# Designing a minibinder for RsfS

The target is the ribosomal silencing factor RsfS from Pseudomonadota.

Target sequence: MNTEQLLILVEKVLDEKKAKDIKILDVRHLSSITDFMIVASGNTDRQVNALTQHVIQQAKIHGHQPLGEEGSQVGEWALVDLGDIIVHVMQPRIRDFYQLEKLWNDMDKETLFQSAAG

Starting binder sequence: SREADRRALRAIAERAEPMLKGPFPRLGPLIEKVIEKLLPVVESDEVDEELEEDAEEAVEEILEKSGSVTAYRFTAATVEAFLRLPRAVKAAWQ

The predicted pose of the binder on its target:
Amino acid sequence: MNTEQLLILVEKVLDEKKAKDIKILDVRHLSSITDFMIVASGNTDRQVNALTQHVIQQAKIHGHQPLGEEGSQVGEWALVDLGDIIVHVMQPRIRDFYQLEKLWNDMDKETLFQSAAG
Amino acid sequence: SREADRRALRAIAERAEPMLKGPFPRLGPLIEKVIEKLLPVVESDEVDEELEEDAEEAVEEILEKSGSVTAYRFTAATVEAFLRLPRAVKAAWQ
């Protein structure tokens, strides 16, 4: 399964399990470690865990063994390492607090982060 | 101003630390080492090869001490991203 097919699979899996605000971040210009990060939200610790386990299960069914998984038991910020893709499933409150996406959304960062407003 | 630059980098470090610790709370001391290696940027307007090597070595220690390829890979990607951001962008990131 190539990276594009894996992106489609993960996005479909998250959508089917009612994940919110699914965002795909192309990090190939920022990282030599992975190609994409997918960020999605689950409303509760149980939903975050369920979304994460479903991604893991579907990846395995398609012959893509994850390199690792962290945080699903706590269910605040779960991370699944699929190699070319790192999947993040977070409660909305946790996602707003850490603002992980801000780091990876680089094309407009100089414009967005200009200190003209103070 | 060197003082304003130092505040901006500290604000970035304060944001990076909890971000990296979010999924890996056990790795607190190791993540602090990674942040410490990024702080010398306060004394420079650009990151050189020696600073990048120091940061890479600190991230490698995460793999060695934790046994977690996933923690290593996420930390490495995050550090690479921070090192590529212009200082003005990092300063505005509060």

All structures and outcomes here come from computation, and none was measured in an experiment.

## The binder's face toward the target's sheet

What happens with threonine in place of Phe74 and valine in place of Ala77, both in the binder's fourth helix?

Result: The variant ranks far worse than the starting baseline. Phe74 lies among target Met37, Trp77, Leu79, His88 and Leu100, and Ala77 meets target Trp104, but the variant has no reliable placement. Threonine probably cannot fill the ring's largely hydrophobic pocket, although valine may contribute too.

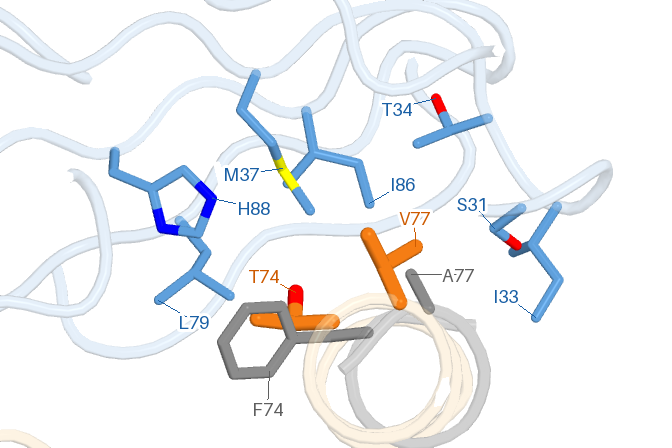
Threonine in place of Phe74 and valine in place of Ala77, with old side chains gray, new ones orange, and target residues including Ile33, Met37 and Leu79 blue. Each close-up shows one of several predicted models, with close polar atoms joined by dashes; a bond that most other predictions lack is treated as absent in the text.

How does the binder fare with glutamine in place of Arg15, in the first helix, and lysine in place of Arg73, in the fourth?

Result: Predicted affinity decreases sharply. In the baseline, Arg15 hydrogen-bonds to target Gln99, while Arg73 forms a salt bridge with target Asp81 and hydrogen-bonds to the target backbone at Ile33 and Gly83. The variant's position is uncertain. Lysine keeps the charge but may be unable to reproduce the bonds of arginine's branched tip.

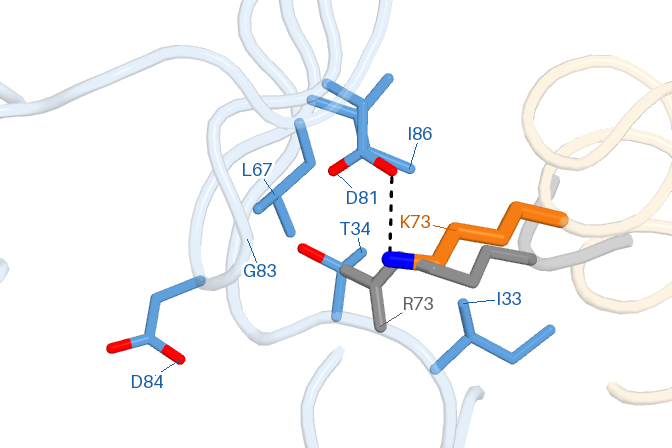
Lysine in place of Arg73, near target Ile33, Asp81 and Gly83.

What about arginine in place of Ser68, in a loop, and histidine in place of Thr70, early in the fourth helix?

Result: This is a much poorer predicted binder. Ser68 only grazes target Glu70, whereas Thr70 hydrogen-bonds to target Asp81. No dependable complex emerges after the mutations, perhaps because the larger side chains crowd the target's sheet.

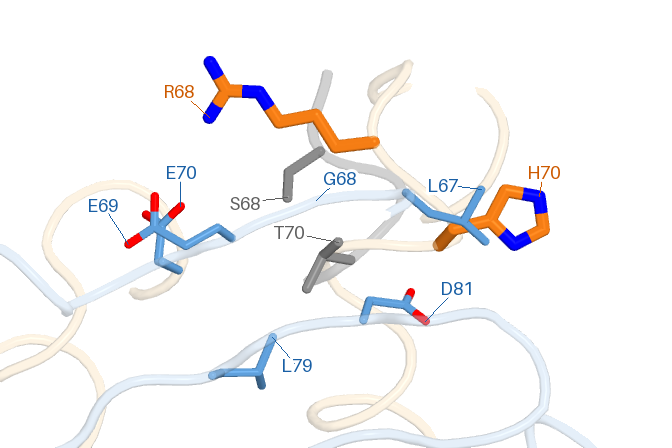
Histidine in place of Thr70 and arginine in place of Ser68, near target Glu70 and Asp81.

## The scaffold and the rim

What follows from aspartate in place of Glu32, in the second helix, and lysine in place of Leu51, in the third?

Result: The variant ranks far better and becomes the baseline, carrying both mutations forward. Neither position touches the target consistently, before or after, so their contacts do not explain the gain. Elsewhere, binder Ser68 gains a hydrogen bond to target Glu70, binder Thr70 leans on that glutamate, and binder Glu80 settles against target Ser31. Binder Thr70 loses its hydrogen bond to target Asp81, and binder Ala76 and Ala81 leave target Ile33 and Leu103, respectively.

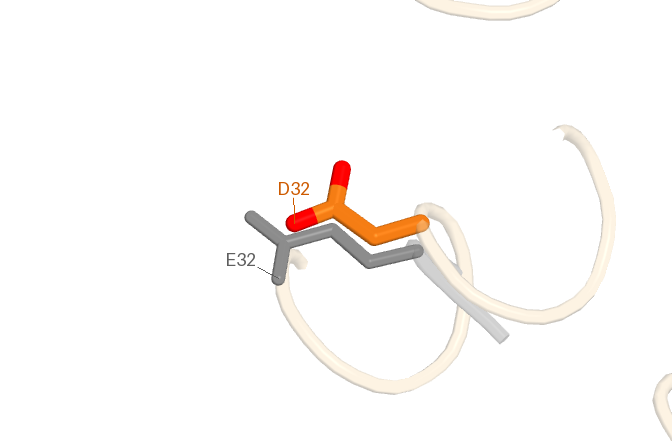
Aspartate in place of Glu32, with no target residue close enough to draw.

What is the effect of tyrosine in place of both Ala16, in the first helix, and Arg84, in the fourth?

Result: The pair is predicted to be very harmful. Ala16 brushes target Leu103 and Arg84 rests on target Leu30, while the variant cannot be placed with confidence. Either rigid ring may be hard to accommodate.

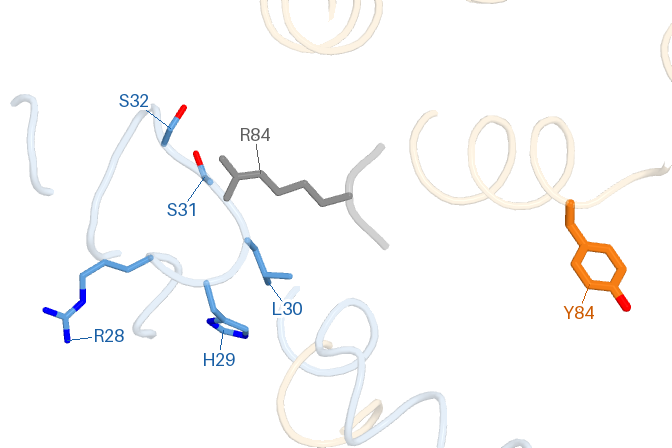
Tyrosine in place of Arg84, overlaid on the baseline's pose near target His29 and Leu30.

Suppose the binder has leucine in place of Pro23, at the end of the first helix, and arginine in place of Ser68?

Result: Predicted affinity decreases. Leucine touches target Trp77 and Leu79 just as proline does, and arginine trades serine's hydrogen bond with target Glu70 for a salt bridge. Binder Ala76 regains target Ile33, while binder Arg73 loses its packing against target Gly83. These contacts give no clear cause, but they show that a new salt bridge does not guarantee improvement.

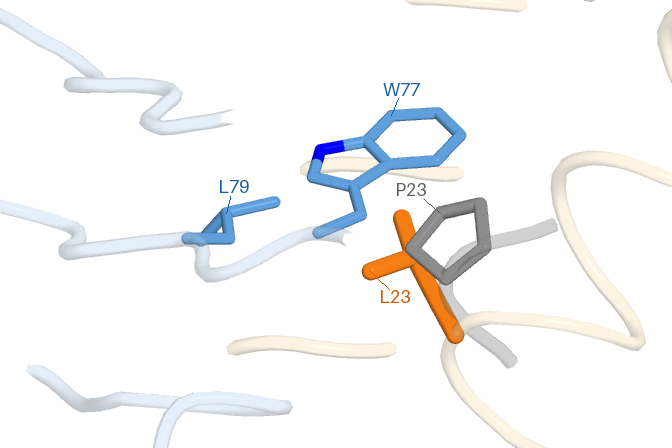
Leucine in place of Pro23, beside target Trp77 and Leu79.

How does the fourth helix take serine in place of Ala81 and lysine in place of Val89?

Result: The variant ranks far worse. Ala81 nestles against target Leu30, Trp104 and Met107. In a shifted pose, serine touches target Leu30 and Leu103 and hydrogen-bonds to target Trp104. Val89 lies against target Phe113, whereas lysine merely skims target Asp106. The new polar contacts probably fail to repay the lost hydrophobic packing.

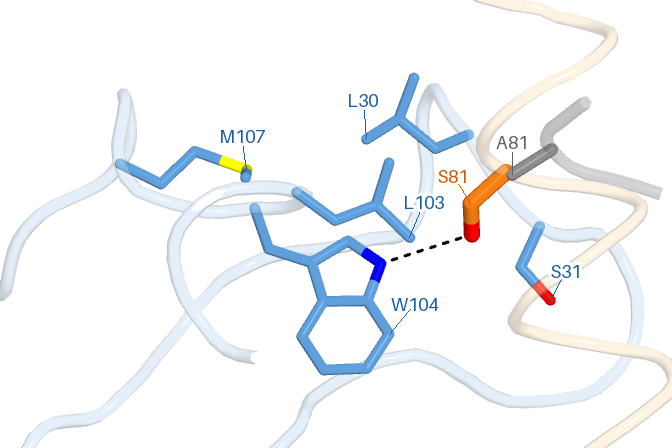
Serine in place of Ala81, among target Leu30, Leu103, Trp104 and Met107.

What comes of phenylalanine in place of Pro23 and serine in place of Leu85, in the fourth helix?

Result: A large decrease in predicted affinity follows. Pro23 meets target Trp77 and Leu79, and Leu85 covers target Met107, but the variant finds no convincing arrangement. Crowding by the ring and loss of leucine's hydrophobic surface are both plausible causes.

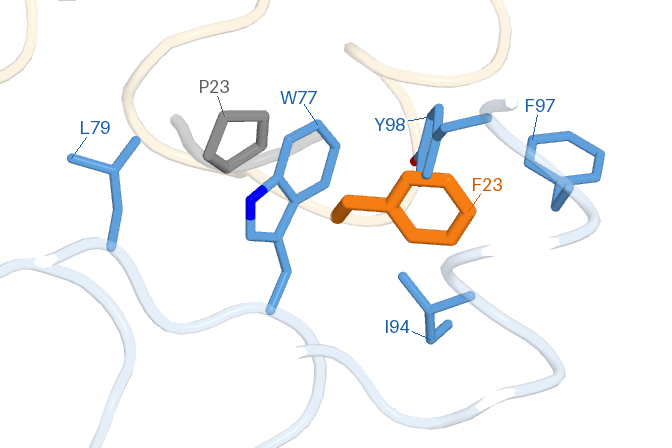
Phenylalanine in place of Pro23, overlaid on the baseline's pose near target Trp77, Leu79 and Tyr98.

What happens with asparagine in place of both Arg15 and the fourth helix's Glu80?

Result: The mutations make a far poorer predicted binder. In this baseline, Arg15 touches target Leu103 and pairs with target Asp106, despite the nearby positive charge of target Lys102. Glu80 hydrogen-bonds to target Ser31 and Ser32. The variant's binding mode is unresolved, and short, neutral asparagine may lack the reach for either role.

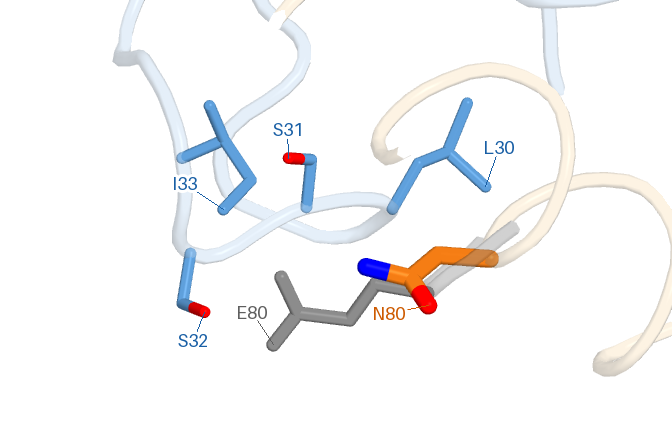
Asparagine in place of Glu80, beside target Ser31 and Ser32.

## The center of the interface

How does isoleucine in place of Pro18, in the first helix, combine with asparagine in place of Thr70?

Result: Together they are predicted to be strongly harmful. Pro18 rests against target Tyr98, and Thr70 against target Gly68, Glu70 and Asp81. With no trustworthy model of the new complex, the cause remains open.

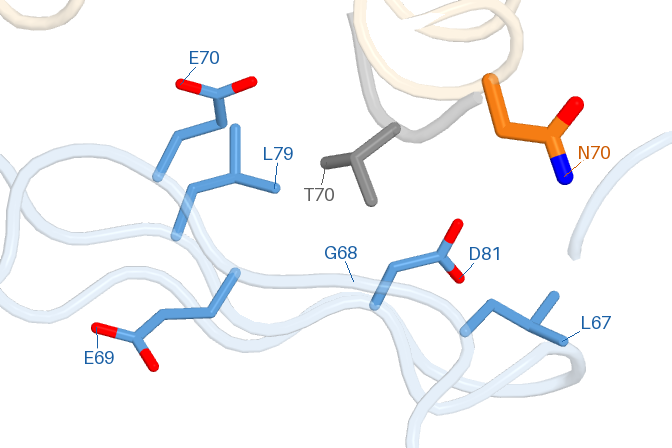
Asparagine in place of Thr70, overlaid on the baseline's pose near target Gly68, Glu70 and Asp81.

What about tyrosine in place of Phe74 and serine in place of Arg84?

Result: This variant ranks worse. Tyrosine keeps phenylalanine's contacts with target Met37, Leu79 and His88 but loses target Leu100. Serine hardly reaches target Leu30, on which arginine lies. The added hydroxyl may suit the hydrophobic pocket poorly, though the shortened side chain could matter as much.

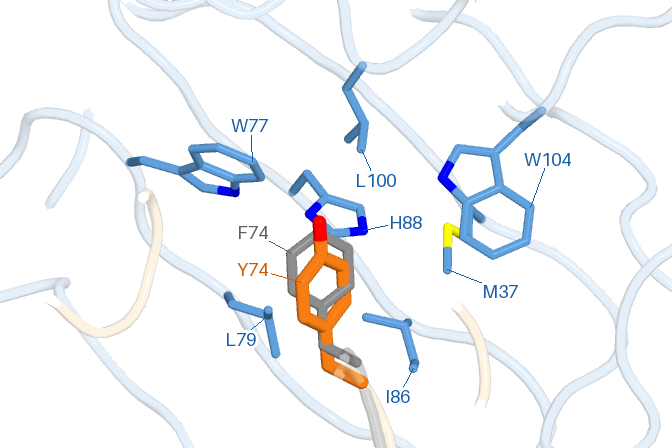
Tyrosine in place of Phe74, among target Met37, Leu79, His88 and Leu100.

Where does the design stand with tyrosine in place of Phe24, in a loop, and aspartate in place of Arg73?

Result: Its predicted affinity decreases steeply. Phe24 lies on target Glu70 and Leu79, and Arg73 pairs with target Asp81. The new contacts cannot be read reliably, but a negative charge facing that aspartate would be expected to repel it.

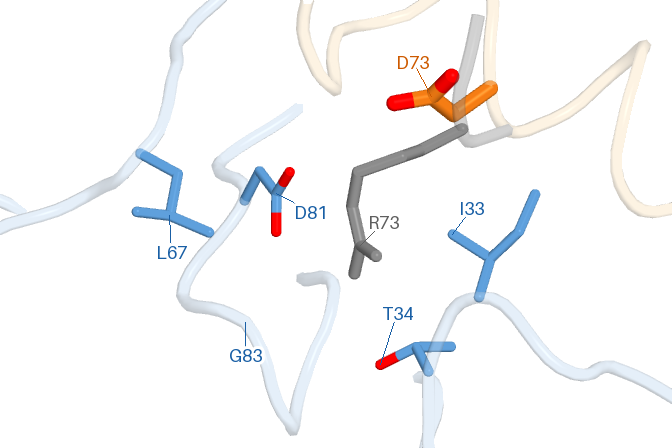
Aspartate in place of Arg73, near target Ile33, Leu67 and Asp81.

What follows from proline in place of Arg15 and tyrosine in place of Thr70?

Result: The variant is a much poorer predicted binder, with no settled position on the target. Proline cannot make arginine's salt bridge to target Asp106 and may disturb the first helix. Tyrosine may be too large for threonine's spot against target Gly68, Glu70 and Asp81.

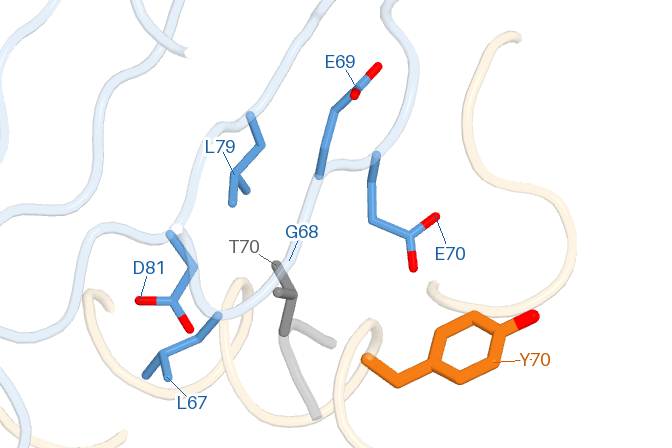
Tyrosine in place of Thr70, overlaid on the baseline's pose near target Gly68, Glu70 and Asp81.

## Where the first and fourth helices meet the target

How does tyrosine in place of both Pro23 and Arg73 compare with the baseline?

Result: It ranks far worse, and its placement is doubtful. One ring replaces the compact proline beside target Trp77 and Leu79. The other cannot supply arginine's salt bridge to target Asp81, which is likely part of the cost.

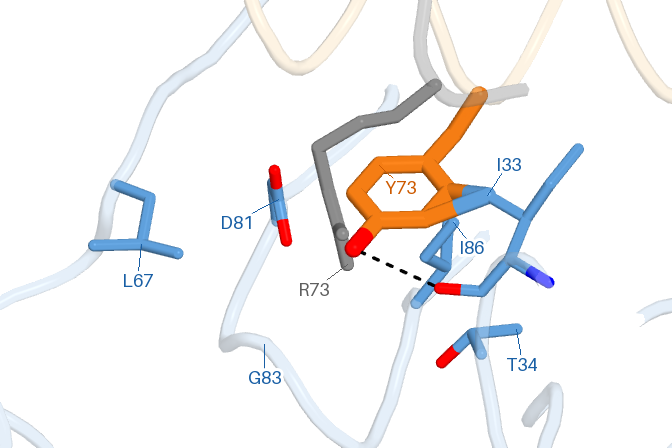
Tyrosine in place of Arg73, near target Ile33, Asp81 and Gly83.

What is the effect of arginine in place of Glu17 and alanine in place of Pro23, both in the first helix?

Result: Predicted affinity increases, and both mutations join the baseline. Binder position 17 has no consistent target contact with either side chain. Alanine keeps proline's contact with target Trp77 but gives up target Leu79, while binder Phe74 gains target Ile86. A small nonpolar residue may let that ring settle more fully, but neither mutation is tested alone.

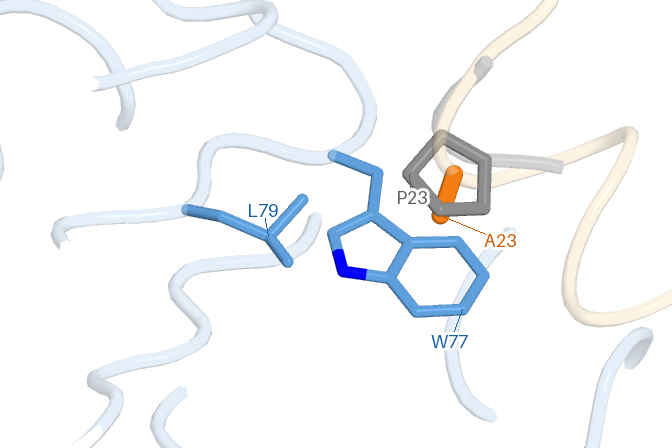
Alanine in place of Pro23, beside target Trp77 and Leu79.

What happens with serine in place of Ala23 and tryptophan in place of Arg73?

Result: The change is predicted to be highly harmful, and no credible complex emerges. Serine adds polarity where alanine touches target Trp77. Bulky, uncharged tryptophan probably cannot replace arginine's bonds to target Asp81 and the nearby backbone.

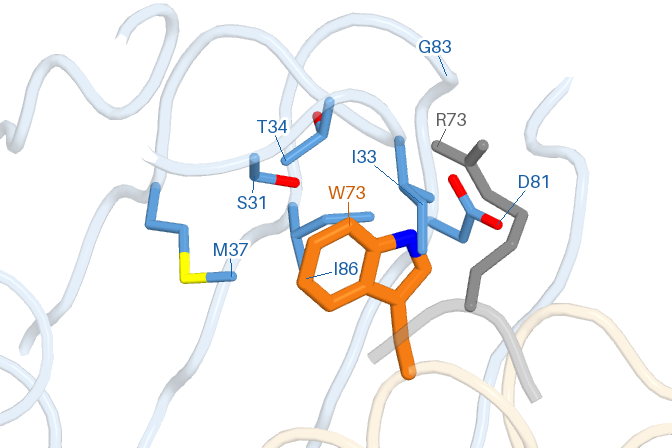
Tryptophan in place of Arg73, near target Ile33, Asp81 and Gly83.

How does the binder fare with tryptophan in place of Ala23 and leucine in place of Phe74?

Result: It ranks far worse. Tryptophan reaches beyond alanine's partner, target Trp77, to target Leu79, His88 and Leu100. Leucine retains only target Ile86 from phenylalanine's pocket, and binder Phe24 loses target Leu79. A ring arriving from the first helix apparently does not make up for one seated from the fourth.

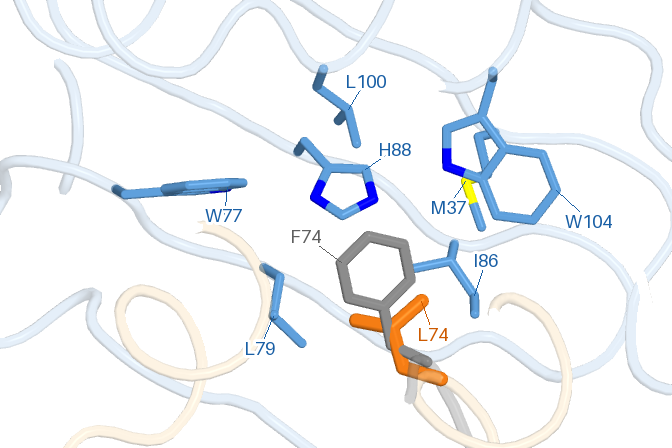
Leucine in place of Phe74, among target Met37, Ile86, His88 and Trp104.

What comes of methionine in place of Arg73 and leucine in place of Phe82, both in the fourth helix?

Result: Predicted affinity decreases greatly, leaving the binding mode uncertain. Phe82 only brushes target Met107, whereas Arg73 bonds to target Ile33, Asp81 and Gly83. Methionine offers length without charge or hydrogen-bond donors, so it is the likelier cause.

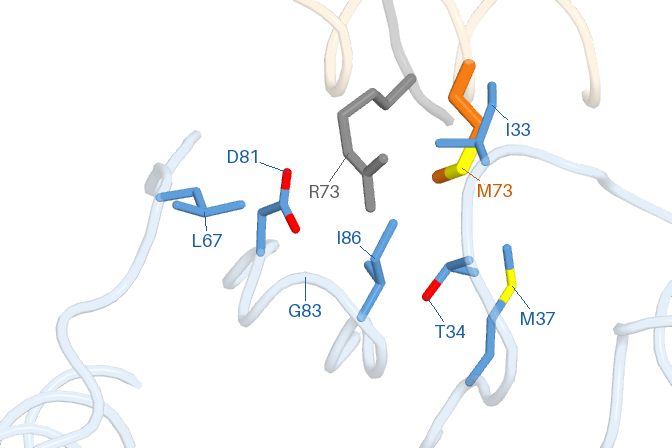
Methionine in place of Arg73, near target Ile33, Leu67 and Asp81.

## The whole interface

The best design has arginine in place of Glu17, alanine in place of Pro23, aspartate in place of Glu32 and lysine in place of Leu51. It ranks far better than the start, and its interface is modelled with confidence.

Final binder sequence: SREADRRALRAIAERARPMLKGAFPRLGPLIDKVIEKLLPVVESDEVDEEKEEDAEEAVEEILEKSGSVTAYRFTAATVEAFLRLPRAVKAAWQ

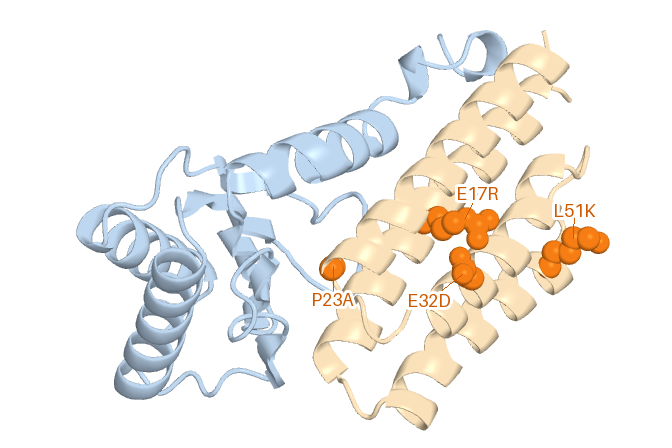
The final complex, with the target pale blue, the binder pale orange and side chains that differ from the start as orange spheres.

Because mutations come in pairs, preferences at single positions are inferences. The predictions favor a fourth helix with Arg73 bonding to target Asp81 and the nearby backbone, and Phe74 filling the pocket around target Met37, Leu79 and Leu100. Alongside these, they favor compact Thr70 against the sheet and Glu80 reaching target Ser31 and Ser32. Nonpolar binder Ala81, Leu85 and Val89 cover target Leu30, Trp104, Met107 and Phe113. In the first helix, the predictions favor Arg15 opposite target Asp106 and a small nonpolar residue at position 23 beside target Trp77.

They disfavor replacing binder Arg73 or Phe74, even with similar side chains, adding bulk at binder positions 23 or 70, and making the hydrophobic face polar. Both predicted gains leave the fourth helix's sequence intact and include mutations away from the target.